The surface that this binder covers, on ferrous iron transport protein A from Spirochaetota, is a patch of strands and loops with the end of a helix at one side. Its middle is greasy, made of valines, prolines and a leucine, with glycines that leave little relief. Arginines lie around it, and a glutamate on the helix adds one spot of negative charge. The binder is a nanobody, a single antibody domain that reaches its target mainly through three loops, CDR1, CDR2 and CDR3. The structures described here are computer models, and the binding outcomes were likewise estimated from predicted interfaces; nothing was measured.

Target sequence: MSLEALEKGKRAVVARIEGGLYAREKLLELGVVPGVPVRKLQGGRNGTVLVEVLGSQVMIGHGLAAKVMLG

Starting nanobody: DVQLVESGGGSVQAGGSLRLSCAASGKTSGILLMGWFRQAPGKEREGVAAGLTSIGKTYYADSVKGRFTVSLDNAENTVYLQMNSLKPEDTALYYCAAAVVLDPYSRYGEAKMYWGQGTQVTVSS

The predicted pose of the binder on its target:
Amino acid sequence: MSLEALEKGKRAVVARIEGGLYAREKLLELGVVPGVPVRKLQGGRNGTVLVEVLGSQVMIGHGLAAKVMLG
Amino acid sequence: DVQLVESGGGSVQAGGSLRLSCAASGKTSGILLMGWFRQAPGKEREGVAAGLTSIGKTYYADSVKGRFTVSLDNAENTVYLQMNSLKPEDTALYYCAAAVVLDPYSRYGEAKMYWGQGTQVTVSS
Repeated sequence: MSLEALEKGKRAVVARIEGGLYAREKLLELGVVPGVPVRKLQGGRNGTVLVEVLGSQVMIGHGLAAKVMLG
Repeated sequence: DVQLVESGGGSVQAGGSLRLSCAASGKTSGILLMGWFRQAPGKEREGVAAGLTSIGKTYYADSVKGRFTVSLDNAENTVYLQMNSLKPEDTALYYCAAAVVLDPYSRYGEAKMYWGQGTQVTVSS
């Protein structure tokens, strides 16, 4: 299940990032790193996803969110 | 497995400073990130500050930006948290955490978070 698919308000742990070096680099910049807990605050399949990670709220495009696999 | 040992907690008056330390031991070669989380009574655990071991990137909770500084000593597998301008709202049990890859030679990005036992920080007004 990806971060894009996670239900609003739910928590999960990042298991891995499926994508090339660009996707990893962008997600790393936001603190979306394997092993790190996240919580989905808002967002749907066609919009940006708002998540809480490492004590901050960050906006992630739905394409990048679909590459964040949850454990 | 990785073991994490925190130190440096204690009691301080508002406006004061404390420095937390956490040393990792065991299978430390796979550590991607070390950092700090906290939990106050009746509240959920929240992220405070963290750093990547590879590139010097650091992350801070909005509530602590400008007051707390996280730093890593990769040679000692140790993360520090310098806490300045402390407020009563910072009172919590502070946990060291490390994100560790499960197998650096198999799949990219699969990792597990390891947690310390926590060190208490109490800030009185």

Binder residues are numbered straight along the chain shown, not by an antibody scheme. In the starting model, L32 of CDR1 and L52 of CDR2 lay against the target's V33, while A50 and Y59 of CDR2 met its L54. The side chain of Y59 also hydrogen-bonded to the backbone of the target's L28. In CDR3, A99 sat on the target's G35, A111 on its P34 and M113 on its V36. The binder's framework added E44, paired with the target's R11.

The first round made three changes to the starting design: G56→D in CDR2, with R107→D and E110→D in CDR3. Together they were expected to give a stronger binder, which became the current lead. Before, R107 had no steady contact and E110 only grazed the target's A15 and R16. Afterwards D110 formed a salt bridge with R16, D107 brushed R24, and D56 still touched nothing steadily. Replacing a positive charge with a negative one near the target's arginines probably helped, though the three changes were never separated.

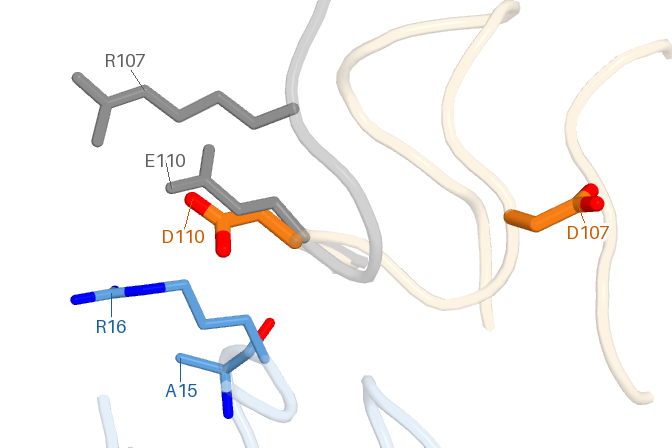
Old side chains are gray, new ones orange and target residues blue in this view of E110→D and R107→D beside the target's A15 and R16. The close-ups each come from a single predicted structure, whose polar contacts are dashed; only those that persist from model to model count as bonds in the text.

The second round made one change to the current lead, K112→T, near the end of CDR3. It was predicted to boost binding, and it was kept. K112 had held no steady contact, whereas T112 lightly touched the target's G35. Neighboring M113 also gained contact with P37, and L33 of CDR1 with V36. A likely reason is that the shorter, uncharged side chain fitted more easily beside this flat, greasy surface.

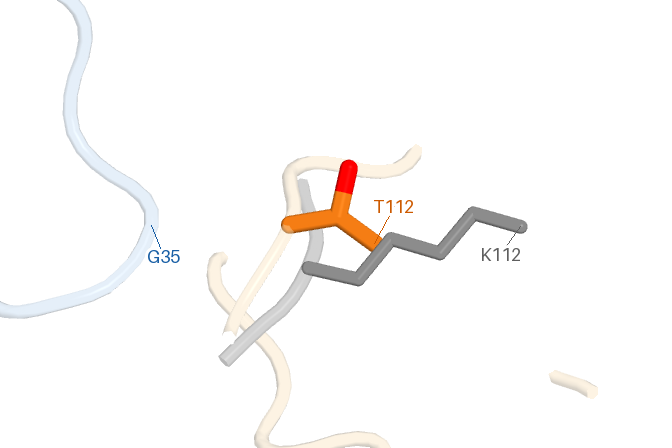
K112→T is shown next to the target's G35.

The third round combined L52→F in CDR2 with D107→W and A111→Y in CDR3. This version was expected to be a far weaker binder, so the current lead stood. In that lead, L52 packed against the target's L28 and V33, and D107 grazed R16. A111 rested on P34 while its backbone hydrogen-bonded to the backbone of A15. With the three large aromatic rings in place, the model no longer settled on a reliable way of docking. The added bulk was probably too much for such a close fit, but the round can't say which ring did the harm.

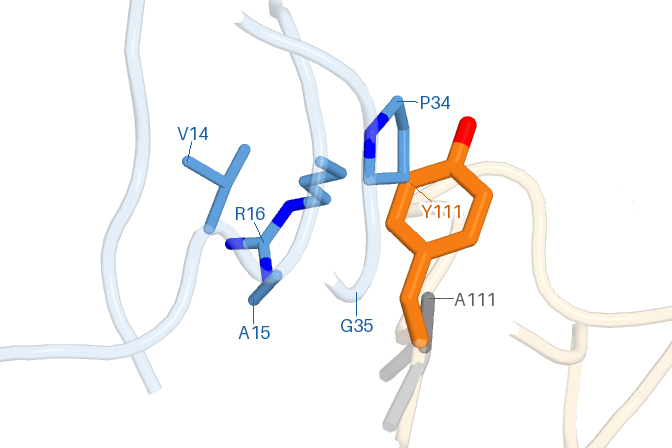
A111→Y is laid onto the earlier design's pose, near the target's A15, P34 and G35.

Next came A99→V, A111→W and T112→E, all in CDR3. The trio was predicted to diminish binding severely and was dropped. In the current lead, A99 packed on the target's G35, A111 lay against P34, and T112 touched G35 lightly. None of these contacts could be confirmed for the new side chains, because no dependable docked arrangement emerged. Each replacement was larger than the residue it displaced, so crowding is a reasonable suspicion.

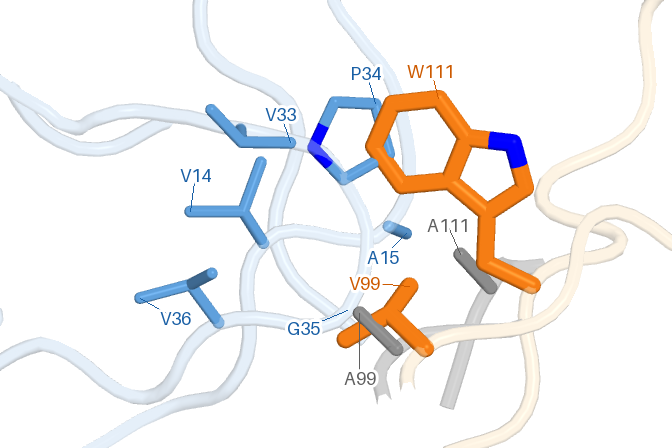
A111→W and A99→V are laid onto the earlier design's pose, near the target's A15, P34 and G35.

The fifth round changed L32→H in CDR1 and A99→S and G109→N in CDR3. A much weaker binder was expected, and the current lead was retained. The direct contacts looked healthy: H32 kept P34 and added V33, S99 still sat on G35, and N109 reached R16 as well as A15, if only lightly. Elsewhere, though, L33 let go of the target's V36 and D110 no longer packed on A15. Putting more polar groups against a greasy patch may have carried a cost that a tally of neighbors doesn't reveal.

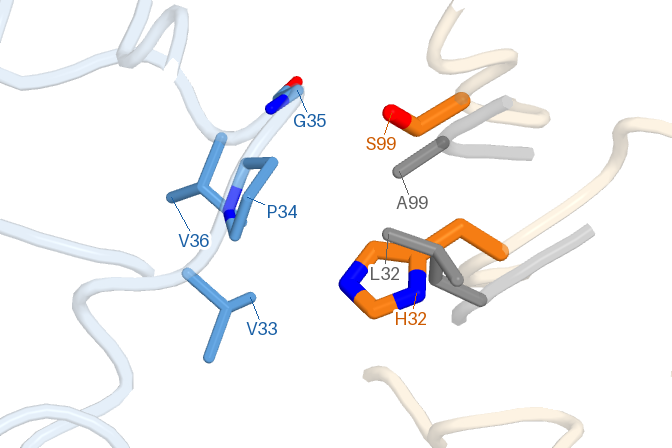
L32→H and A99→S are shown around the target's V33, P34 and G35.

D107→G, Y108→F and G109→N, three neighbors in CDR3, were changed together in the sixth round. This was another version predicted to bind far more weakly, and it wasn't carried forward. The whole binder shifted on the target. F108 now packed on R24 and L28, and the side chain of N109 hydrogen-bonded to the backbone of I17. In exchange, L32 lost P34, L33 moved from V36 to L54, and L52 lost V33. The new contacts apparently didn't repay the greasy ones given up in the middle.

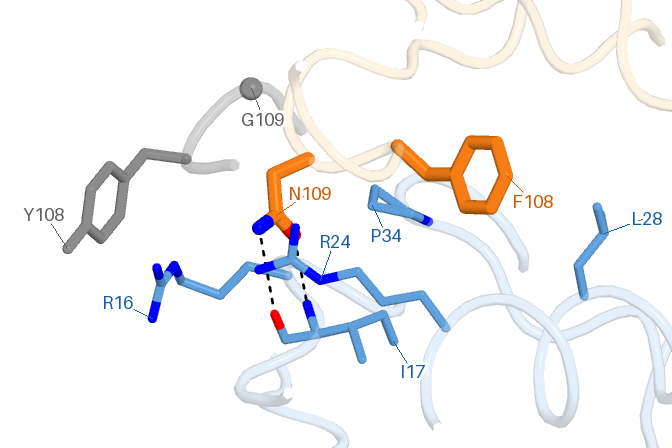
Y108→F and G109→N are shown near the target's R16, I17, R24 and L28, with the old binder laid onto the new pose.

The seventh round made S106→G, D110→N and A111→G, again in CDR3. The result was expected to be a stronger binder and became the current lead. That is surprising on contacts alone. D110 had held a salt bridge with the target's R16, while N110 only brushed R16 and A15. G111 gave up the packing on P34 but kept its backbone hydrogen bond with A15, and residue 106 touched nothing steadily before or after. The contacts don't account for the gain, nor do they show which change brought it.

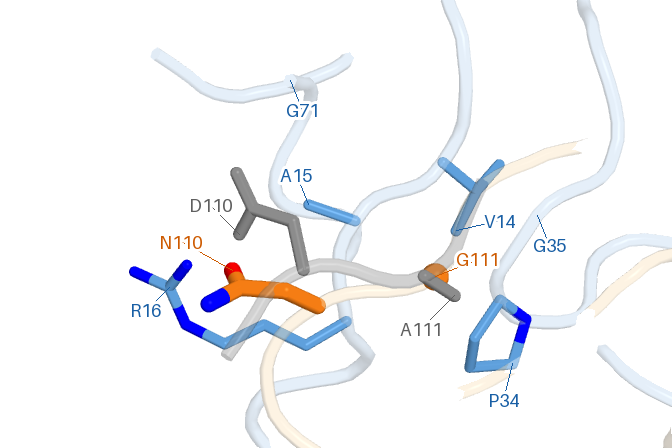
A111→G and D110→N are shown near the target's A15, R16 and P34.

From this new lead, the eighth round tried L33→H in CDR1, A50→S in CDR2 and N110→T in CDR3. Binding was predicted to drop sharply, and the version was set aside. L33 had lightly touched V33, V36 and L54 on the target, and A50 had packed on L54. With the changes, no trustworthy docked arrangement was found. Two of them placed polar side chains against greasy residues, which is a plausible cause, though N110→T could also have contributed.

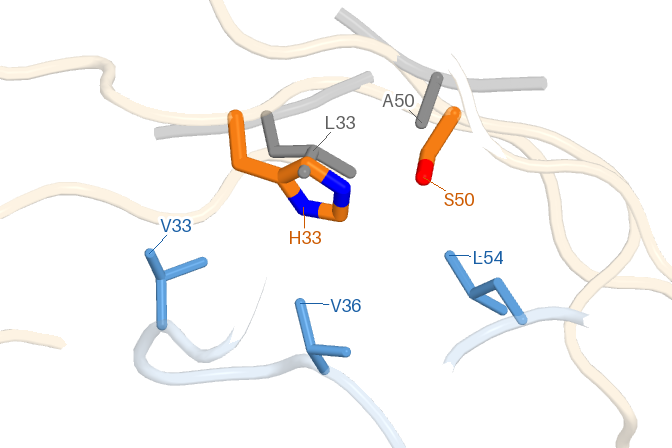
L33→H and A50→S are shown near the target's V33, V36 and L54.

The ninth round took A99→L, G109→Y and T112→S, all in CDR3. A far weaker binder was expected, and the current lead remained. There, A99 sat on the target's G35, G109 skimmed A15 and R16, and T112 skimmed V13 and G35. The variant had no reliable docked arrangement in which to trace their replacements. L99 and Y109 both added bulk where small residues had lain close to the target, and that probably mattered more than the slight trim at 112.

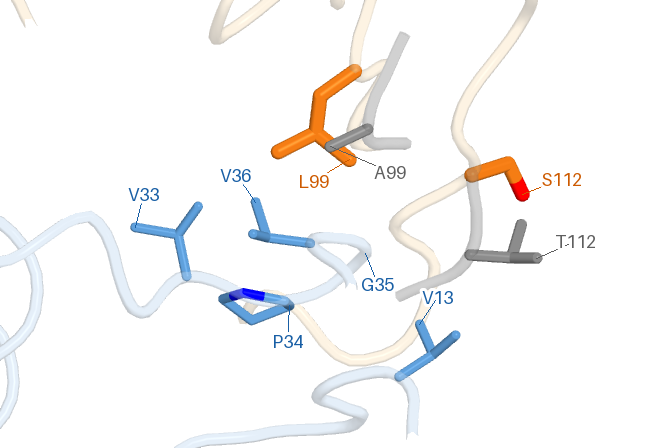
A99→L and T112→S are shown near the target's V13, P34 and G35.

In the tenth round, L33→I in CDR1 and L52→I in CDR2 were joined with T112→S in CDR3. This was predicted to diminish binding, though less drastically than the round before, and the current lead stayed. I33 packed more firmly on G31, V33 and L54, and I52 covered E29 as well as L28. However, K57 lost both its packing and its salt bridge with the target's E29. Losing that pairing of opposite charges may explain the decline, despite the better greasy contact.

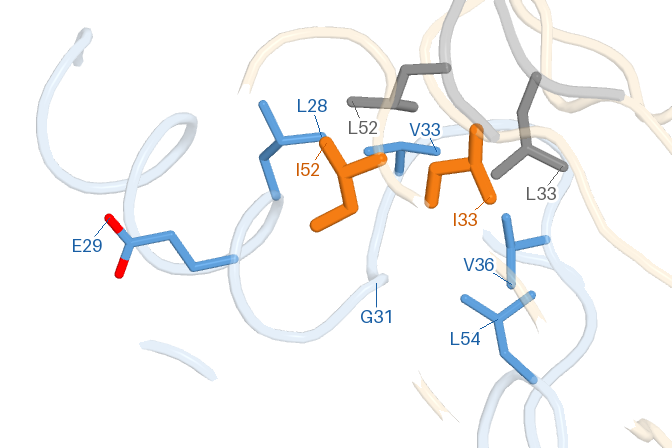
L33→I and L52→I are shown among the target's L28, E29, V33 and L54.

N110→G in CDR3 was the eleventh round's only change. It was expected to make a weaker binder and was rejected. N110 had lightly touched A15 and R16, while G110 formed a backbone hydrogen bond with A15, and L32 and L33 both gained contact with V33. More contacts, then, did not mean better predicted binding. Perhaps the loss of a polar side chain beside R16 counted for more, or the added flexibility of glycine did.

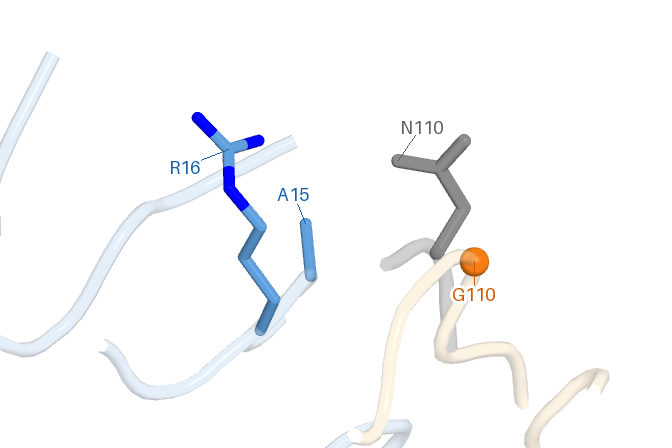
N110→G is shown beside the target's A15 and R16.

Round twelve also made a single change, G111→W in CDR3. Binding was predicted to fall steeply, and the current lead was unchanged. G111 had met A15 through a backbone hydrogen bond, and with tryptophan there the model found no dependable docking. Because nothing else differed, the loss belongs to this residue, and its size is the likely reason.

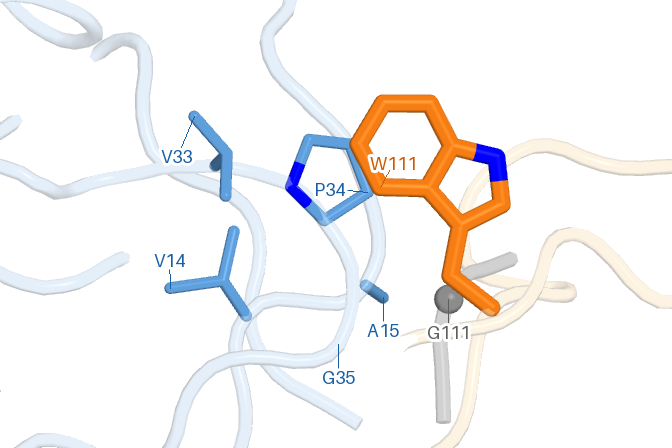
G111→W is laid onto the earlier design's pose, near the target's A15, P34 and G35.

Round thirteen paired Y59→S in CDR2 with Y108→F and G111→F in CDR3. It was expected to be a far weaker binder and went no further. Y59 had packed on L30, G31 and L54 while its side chain hydrogen-bonded to the backbone of L28; Y108 had no steady contact. The variant gave no reliable docked arrangement. Serine is too small to cover what the tyrosine ring covered, while F111 again brought bulk, so either could be to blame.

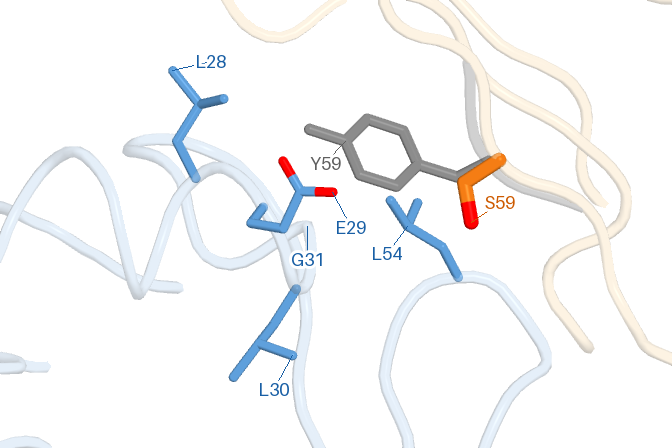
Y59→S is laid onto the earlier design's pose, near the target's L28, L30, G31 and L54.

The fourteenth round changed L32→M in CDR1, and A50→V and K57→A in CDR2. A large loss of binding was predicted, and the current lead held. It had L32 on P34, A50 on L54, and K57 in a salt bridge with E29. No trustworthy docking was found for the variant. Alanine can't carry the charge that K57 offered to E29, which is one likely cause among three changes.

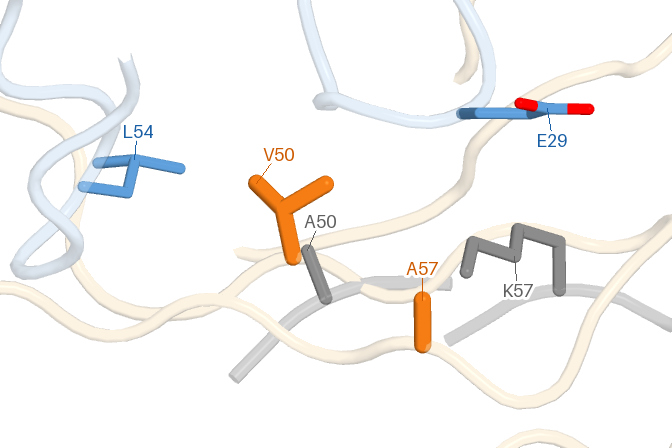
A50→V and K57→A are shown near the target's L54 and E29.

K57→N and Y59→Q in CDR2 were then combined with G109→Y in CDR3. This too was expected to be a much weaker binder, and it was discarded. The changes removed the positive charge facing E29 and the aromatic ring over L30, G31 and L54, and put a large ring where G109 had skimmed A15 and R16. Again the docking was unreliable. Losing both the charge and the ring from CDR2 probably hurt, but their shares can't be told apart.

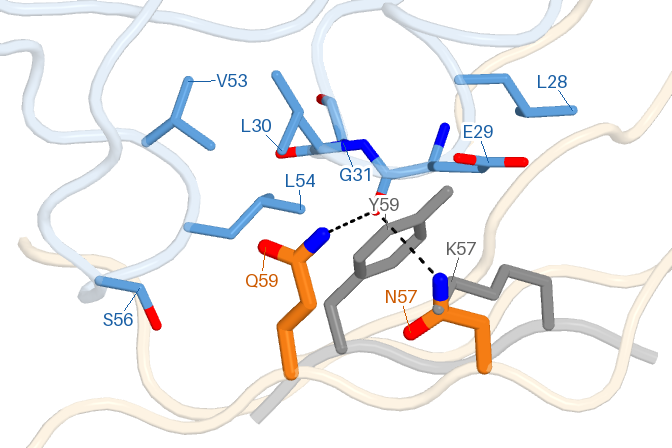
Y59→Q and K57→N are shown near the target's L28, E29, L30 and L54.

The sixteenth round tested I55→L in CDR2 alone. Predicted binding was essentially unchanged, so the current lead was kept. I55 had grazed the target's L28, and L55 packed on it more fully. The two side chains are equally greasy and nearly the same size, which probably explains the small effect.

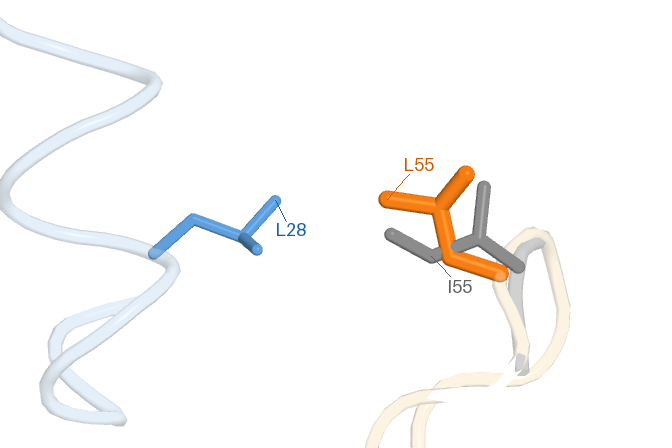
I55→L is shown beside the target's L28.

The best design was therefore the one from the seventh round, carrying G56→D, S106→G, R107→D, E110→N, A111→G and K112→T. It was expected to be a far stronger binder than the starting nanobody.

Best design: DVQLVESGGGSVQAGGSLRLSCAASGKTSGILLMGWFRQAPGKEREGVAAGLTSIDKTYYADSVKGRFTVSLDNAENTVYLQMNSLKPEDTALYYCAAAVVLDPYGDYGNGTMYWGQGTQVTVSS

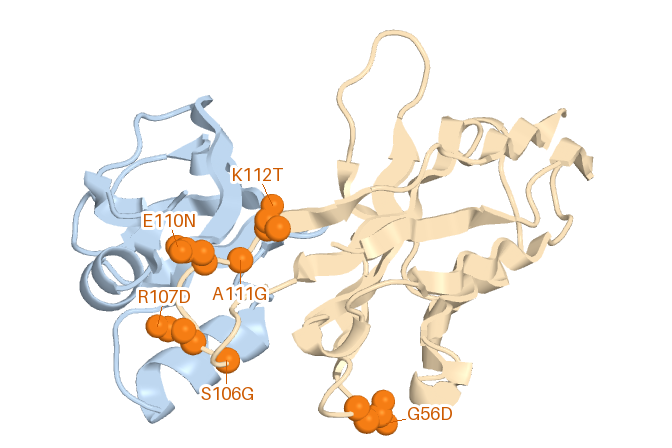
The whole modelled complex has the target in pale blue and the binder in pale orange, with side chains that differ from the start as orange spheres.

For this target, the predictions favored a greasy center, a few well-placed polar contacts and a slim CDR3. Leucines at 32, 33 and 52 served the patch around L28, V33 and P34, and the small A50 suited L54; every replacement tried there came in a losing combination. Y59 supplied a ring and a hydrogen bond, and K57 a positive charge for E29, though their replacements were never tested alone. Position 55 accepted either isoleucine or leucine.

In CDR3, the clearest lesson was to keep 111 small, since tryptophan alone undid the predicted binding. Threonine at 112 was favored over lysine, and asparagine at 110 over glycine, each in a single-change comparison. Alanine at 99 and glycine at 109 also looked worth keeping, with less certainty. The predictions advised against bulky rings close to A15, P34 and G35, polar swaps in the greasy center, and trusting a longer list of contacts as proof of better binding.